User: The target is an endonuclease from Flavobacterium.

Target sequence: MFQTVGEHNYFVYILTNKSKSVLYIGFTTNLKDRLHFHQNQEAHSKSFTARYNCFYLIYWEHYTDVQLAIDRETQLKKWSRIKKDDLINKINPDWRFLNEEI

Starting nanobody, numbered sequentially along the chain: QVQLVESGGGLVQAGGSLRLSCAASESIDSFFNMGWFRQAPGPEREFVATIRMFDDTTYYRNSVKGRFTISRDNAKNTVYLQMNNMKPEDTAVYYCAAVNRGFVDNPKFYKYWGQGTQVTVSS

Co-folded model of the target and the binder:
């Protein structure tokens, strides 16, 4: 866990489904707990991540300043799929699922 | 072994300008983020500025916004910090740092560090 005691922790992250066809951009103060929540949603949930089985972490950024994180989440949500793919390909070229590494 | 070497520190009068350079021993495109941190007398290094290698997105500590600019030159494997309108409170040892993970503004998680360069702002 990359969360530090006595400091603010903000995460902007990208999830994908198993076939890597769909991307979800999220923001949270506790990435590990949030990933657990995504994976344990009921099948009939109306959320995007439950509907598309979008449970696999492929990218994340960590901040101590909430405004930096909010601005980044907003920026990423405006990007084209191609631009998001370019980012992921640079940092995680094998598109490995990082869920057990955090 | 990654090496980061800062240069350009020194003495400057309040209101003046100084440009720091950080030369890397390998391609700076291999990092996720590079940035500048500083340490005045006290326990911890504080965030100054970060640049994301993928898209040149920049992030600044609030107290330096509008005065400091982080930039890079890939051909020279170098990241810069242009410091304008300097104040006595900017006096510190400035460190260049790099990381291969999604950390932006927390010095505890930066993996590679230079040895630092002293910046002193006189009134």
């Amino acid at each position: 866990m990359f969360q530090t005691v006595g400091e603010h922790n903000y995460f902007v992250y990208i999830l994908t489904n198993k076939s890597k066809s769909v991307l979800y951009i999220g923001f949270t103060t506790n990435l590990k707990d949030r990933l657990h929540f995504h994976q344990n949603q009921e099948a009939h949930s109306k959320s995007f991540t439950a509907r598309y089985n979008c449970f696999y972490l492929i990218y994340w950024e960590h901040y101590t300043d909430v405004q930096l994180a909010i601005d980044r989440e907003t920026q990423l949500k405006k990007w084209s799929r191609i631009k998001k793919d370019d980012l992921i390909n640079k940092i995680n070229p094998d598109w490995r699922f990082l869920n057990e590494e955090i | 072994q990654v090496q980061l070497v800062e240069s350009g520190g020194g003495l400057v009068q309040a209101g003046g300008s100084l440009r720091l350079s950080c030369a890397a021993s390998e391609s700076i495109d291999s990092f996720f983020n590079m940035g500048w941190f500083r340490q005045a007398p006290g326990p911890e290094r504080e965030f100054v500025a970060t640049i994301r290698m993928f898209d040149d997105t920049t992030y600044y500590r609030n107290s330096v916004k509008g005065r400091f600019t982080i930039s890079r030159d890939n051909a020279k494997n170098t990241v810069y910090l242009q410091m304008n309108n300097m104040k006595p409170e900017d006096t510190a040892v400035y460190y260049c740092a790099a990381v291969n993970r999604g950390f932006v503004d927390n010095p505890k998680f930066y993996k590679y560090w230079g040895q630092g360069t002293q910046v002193t702002v006189s009134s």

Neither this binder nor its mutants have been made or tested, so all structures and binding effects are predictions. What does D105L in CDR3 do?

Model: It is predicted to diminish binding. Binder Asp105 hydrogen-bonds to target Thr64 and the backbone of Thr64 and Asp65. Leucine's side chain cannot do this, which may be why the mutant has no reliable placement. The starting design remains the parent.

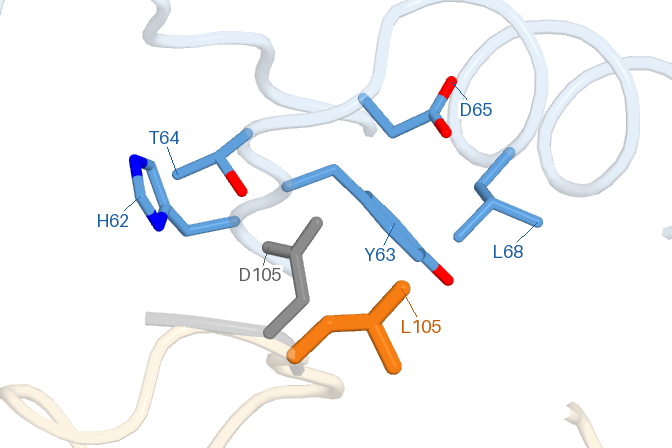
D105L near target Thr64 and Asp65, with the old side chain gray, the new one orange and target residues blue. In every panel, a dashed line is a polar contact in that particular model; the text counts only contacts that most of the models share.

User: What about D29S, N100T and G102P together?

Model: The modelled interaction gets stronger, making this the parent. In CDR3, Pro102 keeps glycine's backbone hydrogen bond with target His62 and adds packing against Trp60, Glu61 and Ile91, while Thr100 grazes Ile91. In CDR1, Ser29 turns a faint contact with target Lys90 into a backbone hydrogen bond. Proline's ring plausibly suits this surface, but no substitution is isolated.

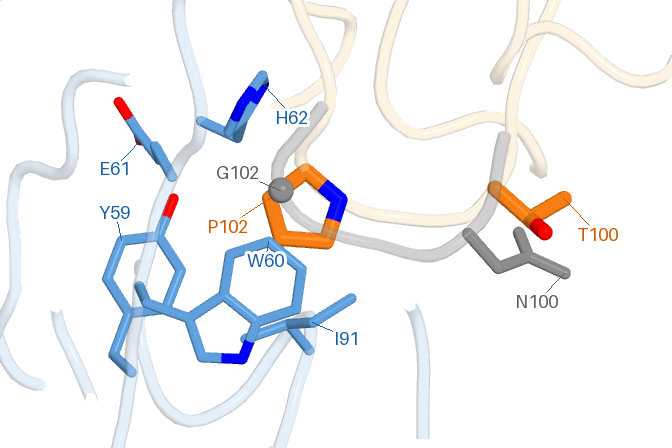
G102P and N100T beside target Trp60, Glu61, His62 and Ile91.

User: And V104I with F109G, both in CDR3?

Model: The pair is predicted to boost binding greatly and is carried forward. Like valine, Ile104 bonds to the target's His62 backbone and rests against Tyr63. Gly109 gives up phenylalanine's light contact with target Gln3 and His62, while binder Asn106 gains packing on His62. These small changes do not explain so large a gain.

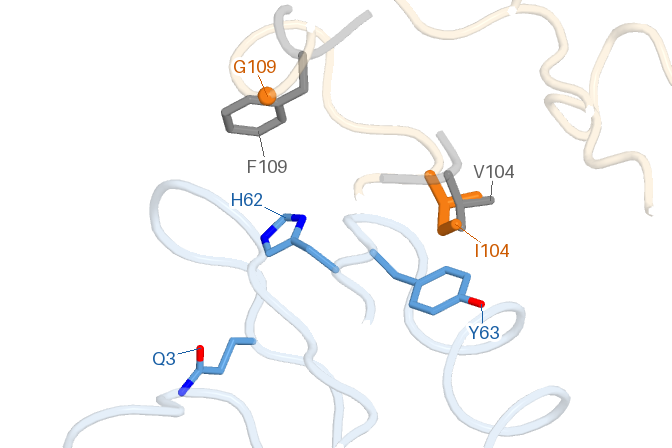
V104I and F109G with target Gln3, His62 and Tyr63.

User: How does D105L fare alongside N106R?

Model: The modelled interaction gets much weaker, so the parent stays. No dependable pose emerges. Losing Asp105's hydrogen bonds probably matters, and arginine may fit poorly where Asn106 lies against target His62 and Thr64.

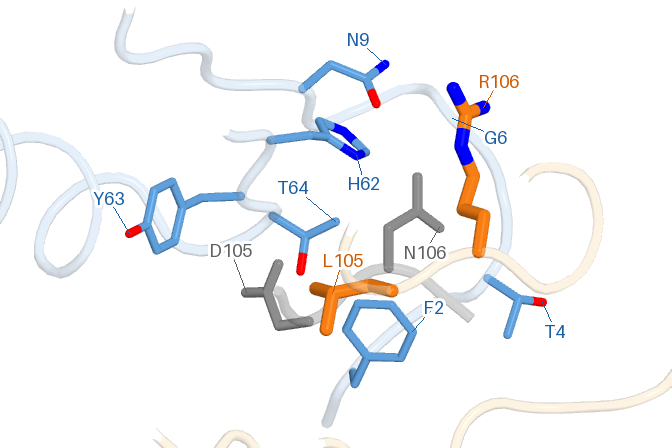
D105L and N106R near target His62, Tyr63 and Thr64.

User: What does R52L in CDR2 do?

Model: It is predicted to boost binding and joins the parent. Binder Arg52 sits near target Arg72, so a neutral leucine that only brushes it likely relieves charge repulsion. Binder Phe32 and Phe54 also gain packing on target Leu87 and Trp79, respectively, although binder Tyr59 loses contact with target Tyr63.

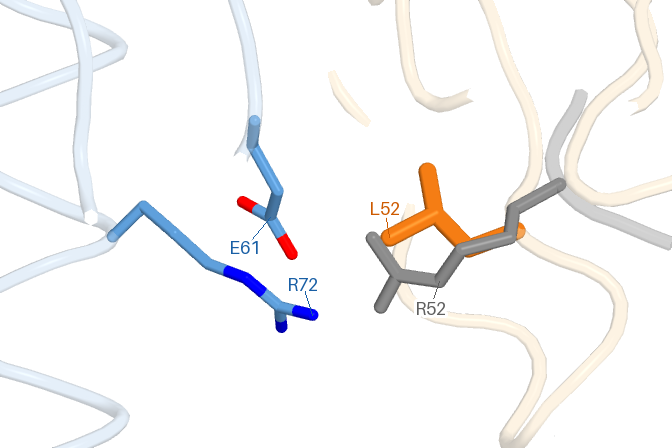
R52L beside target Glu61 and Arg72.

User: And Y59E in the same loop?

Model: The modelled interaction weakens, and tyrosine stays. Binder Tyr59 lies against target Leu68 and Arg72, whereas glutamate keeps only Leu68. The broad ring seems more useful here than a charge opposite to the arginine's.

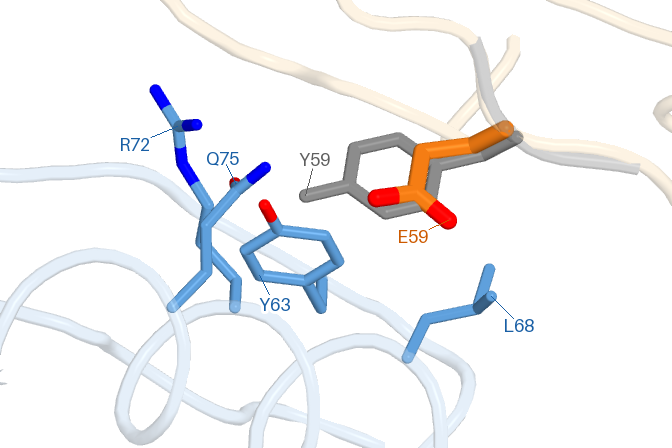
Y59E with target Tyr63, Leu68 and Arg72.

User: What happens with F54Y, Y59D and T100A?

Model: They are predicted to diminish binding sharply and are dropped. The mutant cannot be placed with confidence. In the parent, Phe54 nestles among target Trp79, Lys83, Asp86, Leu87 and Lys90, where an added hydroxyl might fit badly. However, the binder also loses Tyr59's ring and Thr100, so the cause is unresolved.

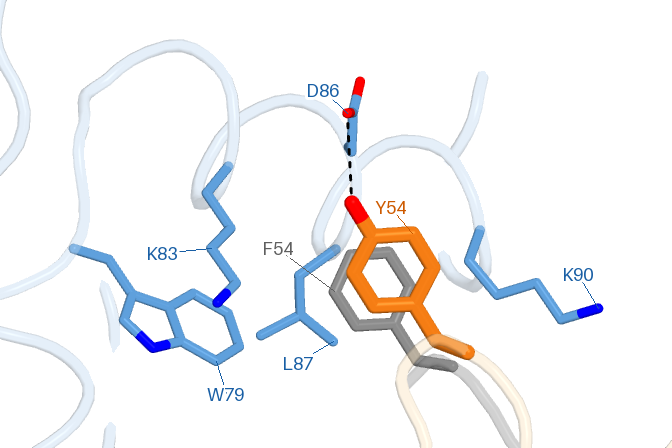
F54Y among target Trp79, Lys83, Asp86, Leu87 and Lys90.

User: How about F31N and F32Y in CDR1, plus D55S in CDR2?

Model: The modelled interaction becomes far weaker, leaving the parent unchanged. Asn31 picks up target Ile91, but Tyr32 loses phenylalanine's packing on target Tyr59, Leu87 and Ile91. Ser55 lacks aspartate's salt bridge to target Lys83 and its contact with Trp79. The binder shifts, perhaps because hydrophobic and charged anchors go together.

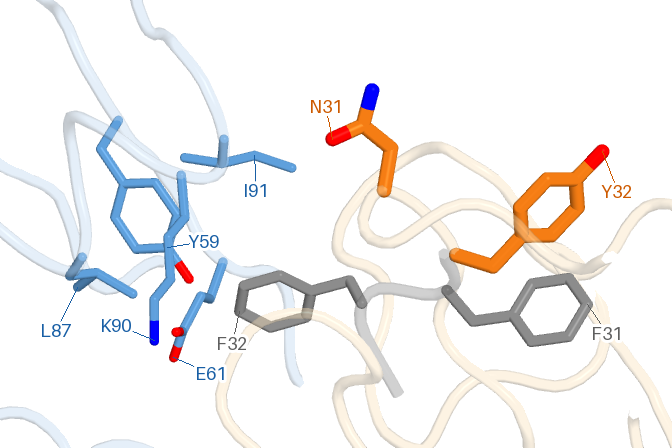
F32Y and F31N near target Tyr59, Leu87, Lys90 and Ile91.

User: What about D56G?

Model: Predicted binding is about the same, and the parent is kept. Neither aspartate nor glycine at this CDR2 position makes lasting contact with the target.

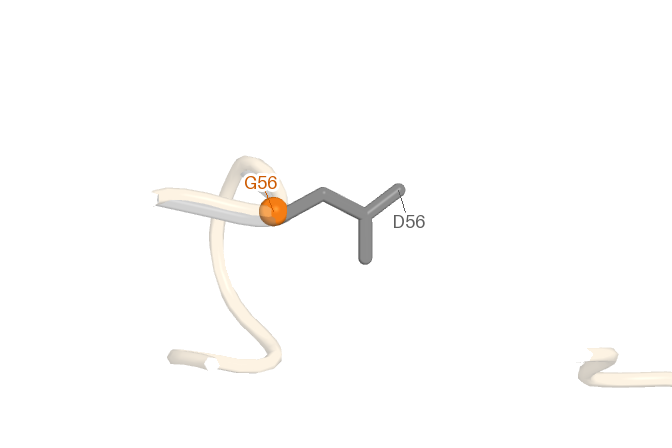
D56G, with no target residue close enough to draw.

User: And K111S?

Model: The modelled interaction hardly changes, so Lys111 stays. This CDR3 position does not engage the target with either side chain.

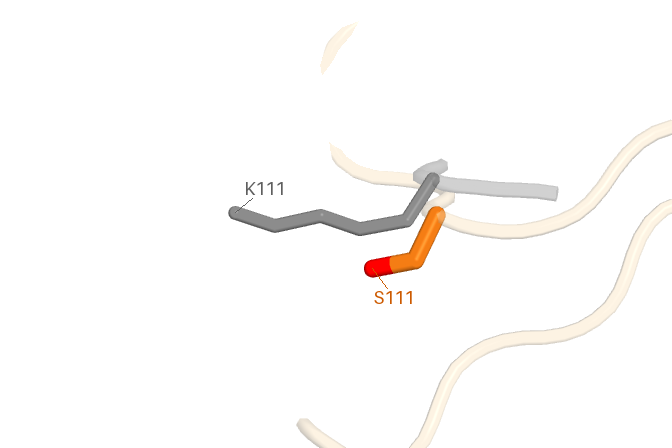
K111S, with no target residue near enough to show.

User: What does D56G do together with V99T and Y110F in CDR3?

Model: This mutant is predicted to boost binding and becomes the parent. None of these positions steadily touches the target before or after, suggesting an indirect effect. Binder Tyr59 regains its hydrogen bond and packing with target Tyr63, and framework Phe47 meets target Leu68, while some packing elsewhere is lost. D56G is neutral alone, so the CDR3 substitutions or the combination probably matter.

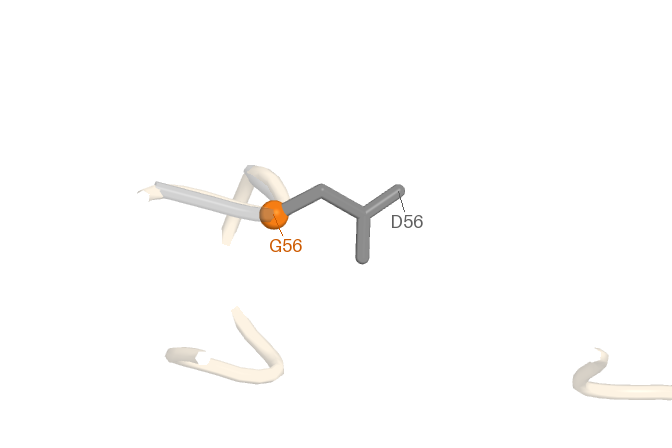
D56G, without any target residue in drawing range.

User: How do T57L, P102F and D105T fare?

Model: The modelled interaction gets much weaker, and none is kept. Leu57 in CDR2 skims the target just as threonine does. Phe102 trades proline's contact with target Glu61 for Leu98. Thr105 still bonds to target Thor64, but loses the Asp65 backbone bond and packing on Tyr63 and Thor64. Binder Asp55's salt bridge also disappears, so several losses may contribute.

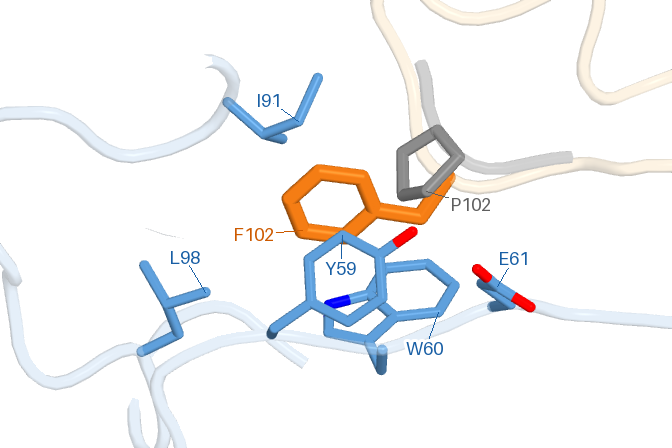
P102F beside target Trp60, Glu61, Ile91 and Leu98.

User: What about I104R, D105N and N106D?

Model: Together they are predicted to diminish binding, so the parent stands. Positions 104 and 106 keep their contacts, but Asn105 retains only the bonds to target Thor64. Binder Tyr59 also loses hydrogen bonds to target Tyr63 and Arg72. The contacts single out no one substitution.

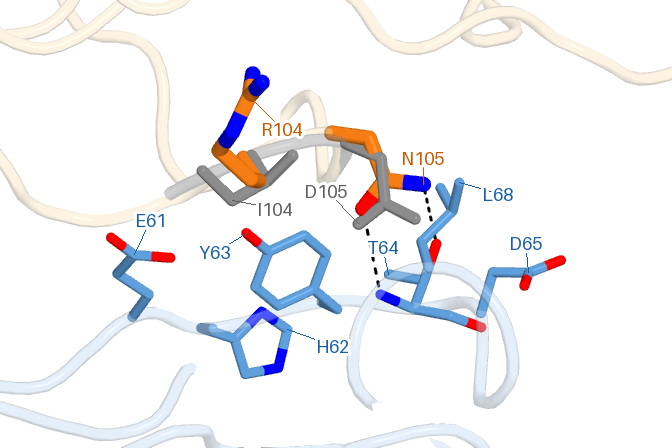
D105N and I104R along target His62, Tyr63, Thr64 and Asp65.

User: And T99V, D105T and K111S?

Model: The modelled interaction gets weaker, and the mutant is set aside. Thr105 again holds only target Thor64, while binder Phe47 loses its packing and binder Tyr59 its hydrogen bonds. Positions 99 and 111 remain out of contact. Since K111S alone is neutral in an earlier parent, D105T or the return to Val99 is the likelier cause.

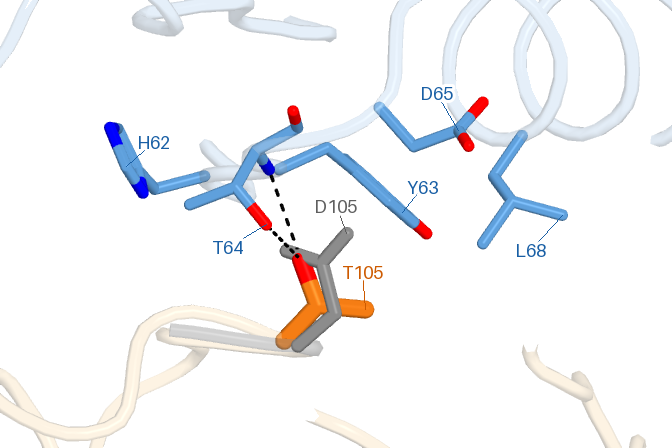
D105T near target Tyr63, Thor64 and Asp65.

User: What does Y59D with D105M do?

Model: The pair is predicted to diminish binding and is not adopted. Met105 lies against target Tyr63, Thor64, Asp65 and Leu68 but makes none of aspartate's hydrogen bonds. Asp59 keeps target Leu68 while losing Tyr63 and Arg72. Methionine's wider packing apparently cannot offset the combined losses.

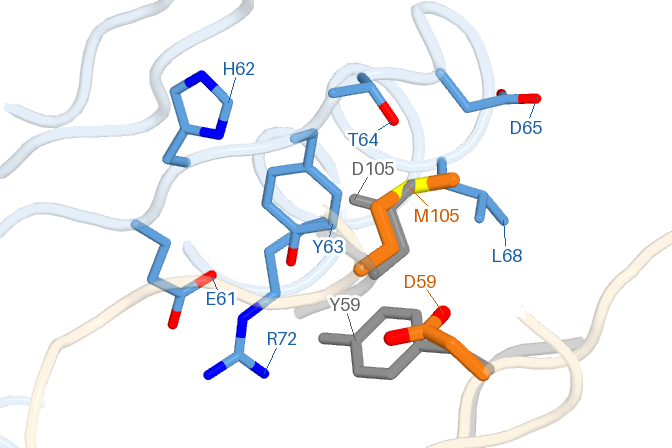
D105M and Y59D with target Tyr63, Thor64, Asp65, Leu68 and Arg72.

User: And D105N alone?

Model: Predicted binding is essentially unchanged, and the parent keeps Asp105. Asparagine preserves the hydrogen bonds to target Thor64, though not the packing or the Asp65 bond. This suggests that hydrogen bonding matters more here than charge, and that the earlier mutant containing D105N suffers from adding I104R, N106D or both.

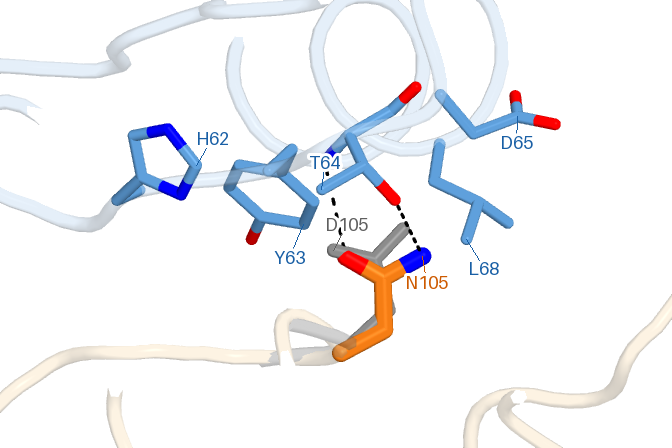
D105N beside target Tyr63, Thor64 and Asp65.

User: What about S29G, Y59D and P102F?

Model: The modelled interaction gets far weaker, so the parent is retained. Gly29 loses the backbone bond to target Lys90, Asp59 gives up target Tyr63 and Arg72, and Phe102 loses target Glu61. All three loops shed contacts, and their shares cannot be separated.

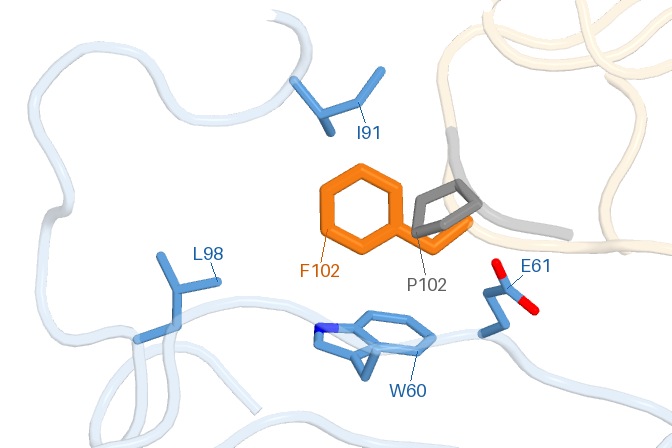
P102F near target Trp60, Glu61, Ile91 and Leu98.

User: Which design is best overall, and what does this target want?

Model: The best is the current parent, predicted to bind far more strongly than the start, with a confidently modelled interface. It carries D29S, R52L, D56G, V99T, N100T, G102P, V104I, F109G and Y110F.

Its sequence: QVQLVESGGGLVQAGGSLRLSCAASESISSFFNMGWFRQAPGPEREFVATILMFDGTTYYRNSVKGRFTISRDNAKNTVYLQMNNMKPEDTAVYYCAATTRPFIDNPKGFKYWGQGTQVTVSS

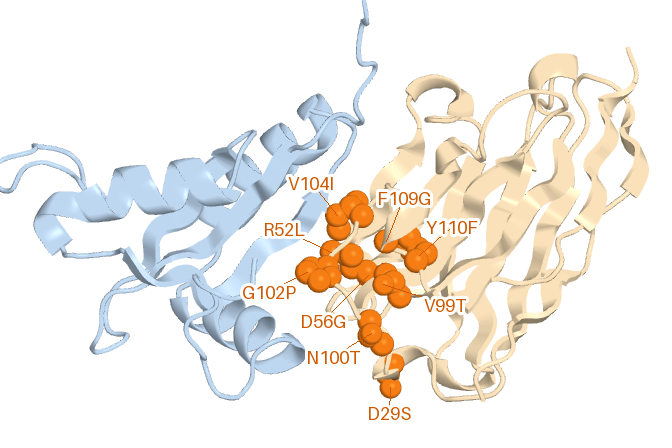
The final complex, with the target pale blue, the binder pale orange and side chains that differ from the start as orange spheres.

The predictions favor a CDR3 that pairs with the target's strand at His62 through the backbones of positions 102 and 104. Pro102, Phe103 and Ile104 supply nonpolar packing from target Trp60 to Tyr63, and aspartate or asparagine at 105 hydrogen-bonds to target Thor64.

In CDR2, they favor neutral leucine at 52 near target Arg72, and tyrosine at 59 against target Tyr63 and Leu68. The best design also keeps Phe32 on target Ile91, Phe54 on target Trp79 and Leu87, and Asp55 paired with target Lys83. Support for these three, as for Pro102 and Ile104, comes only from combined substitutions.

The predictions argue against arginine at binder position 52, an acidic side chain at 59 and a hydrophobic one at 105, and less certainly against a bulky aromatic at 102.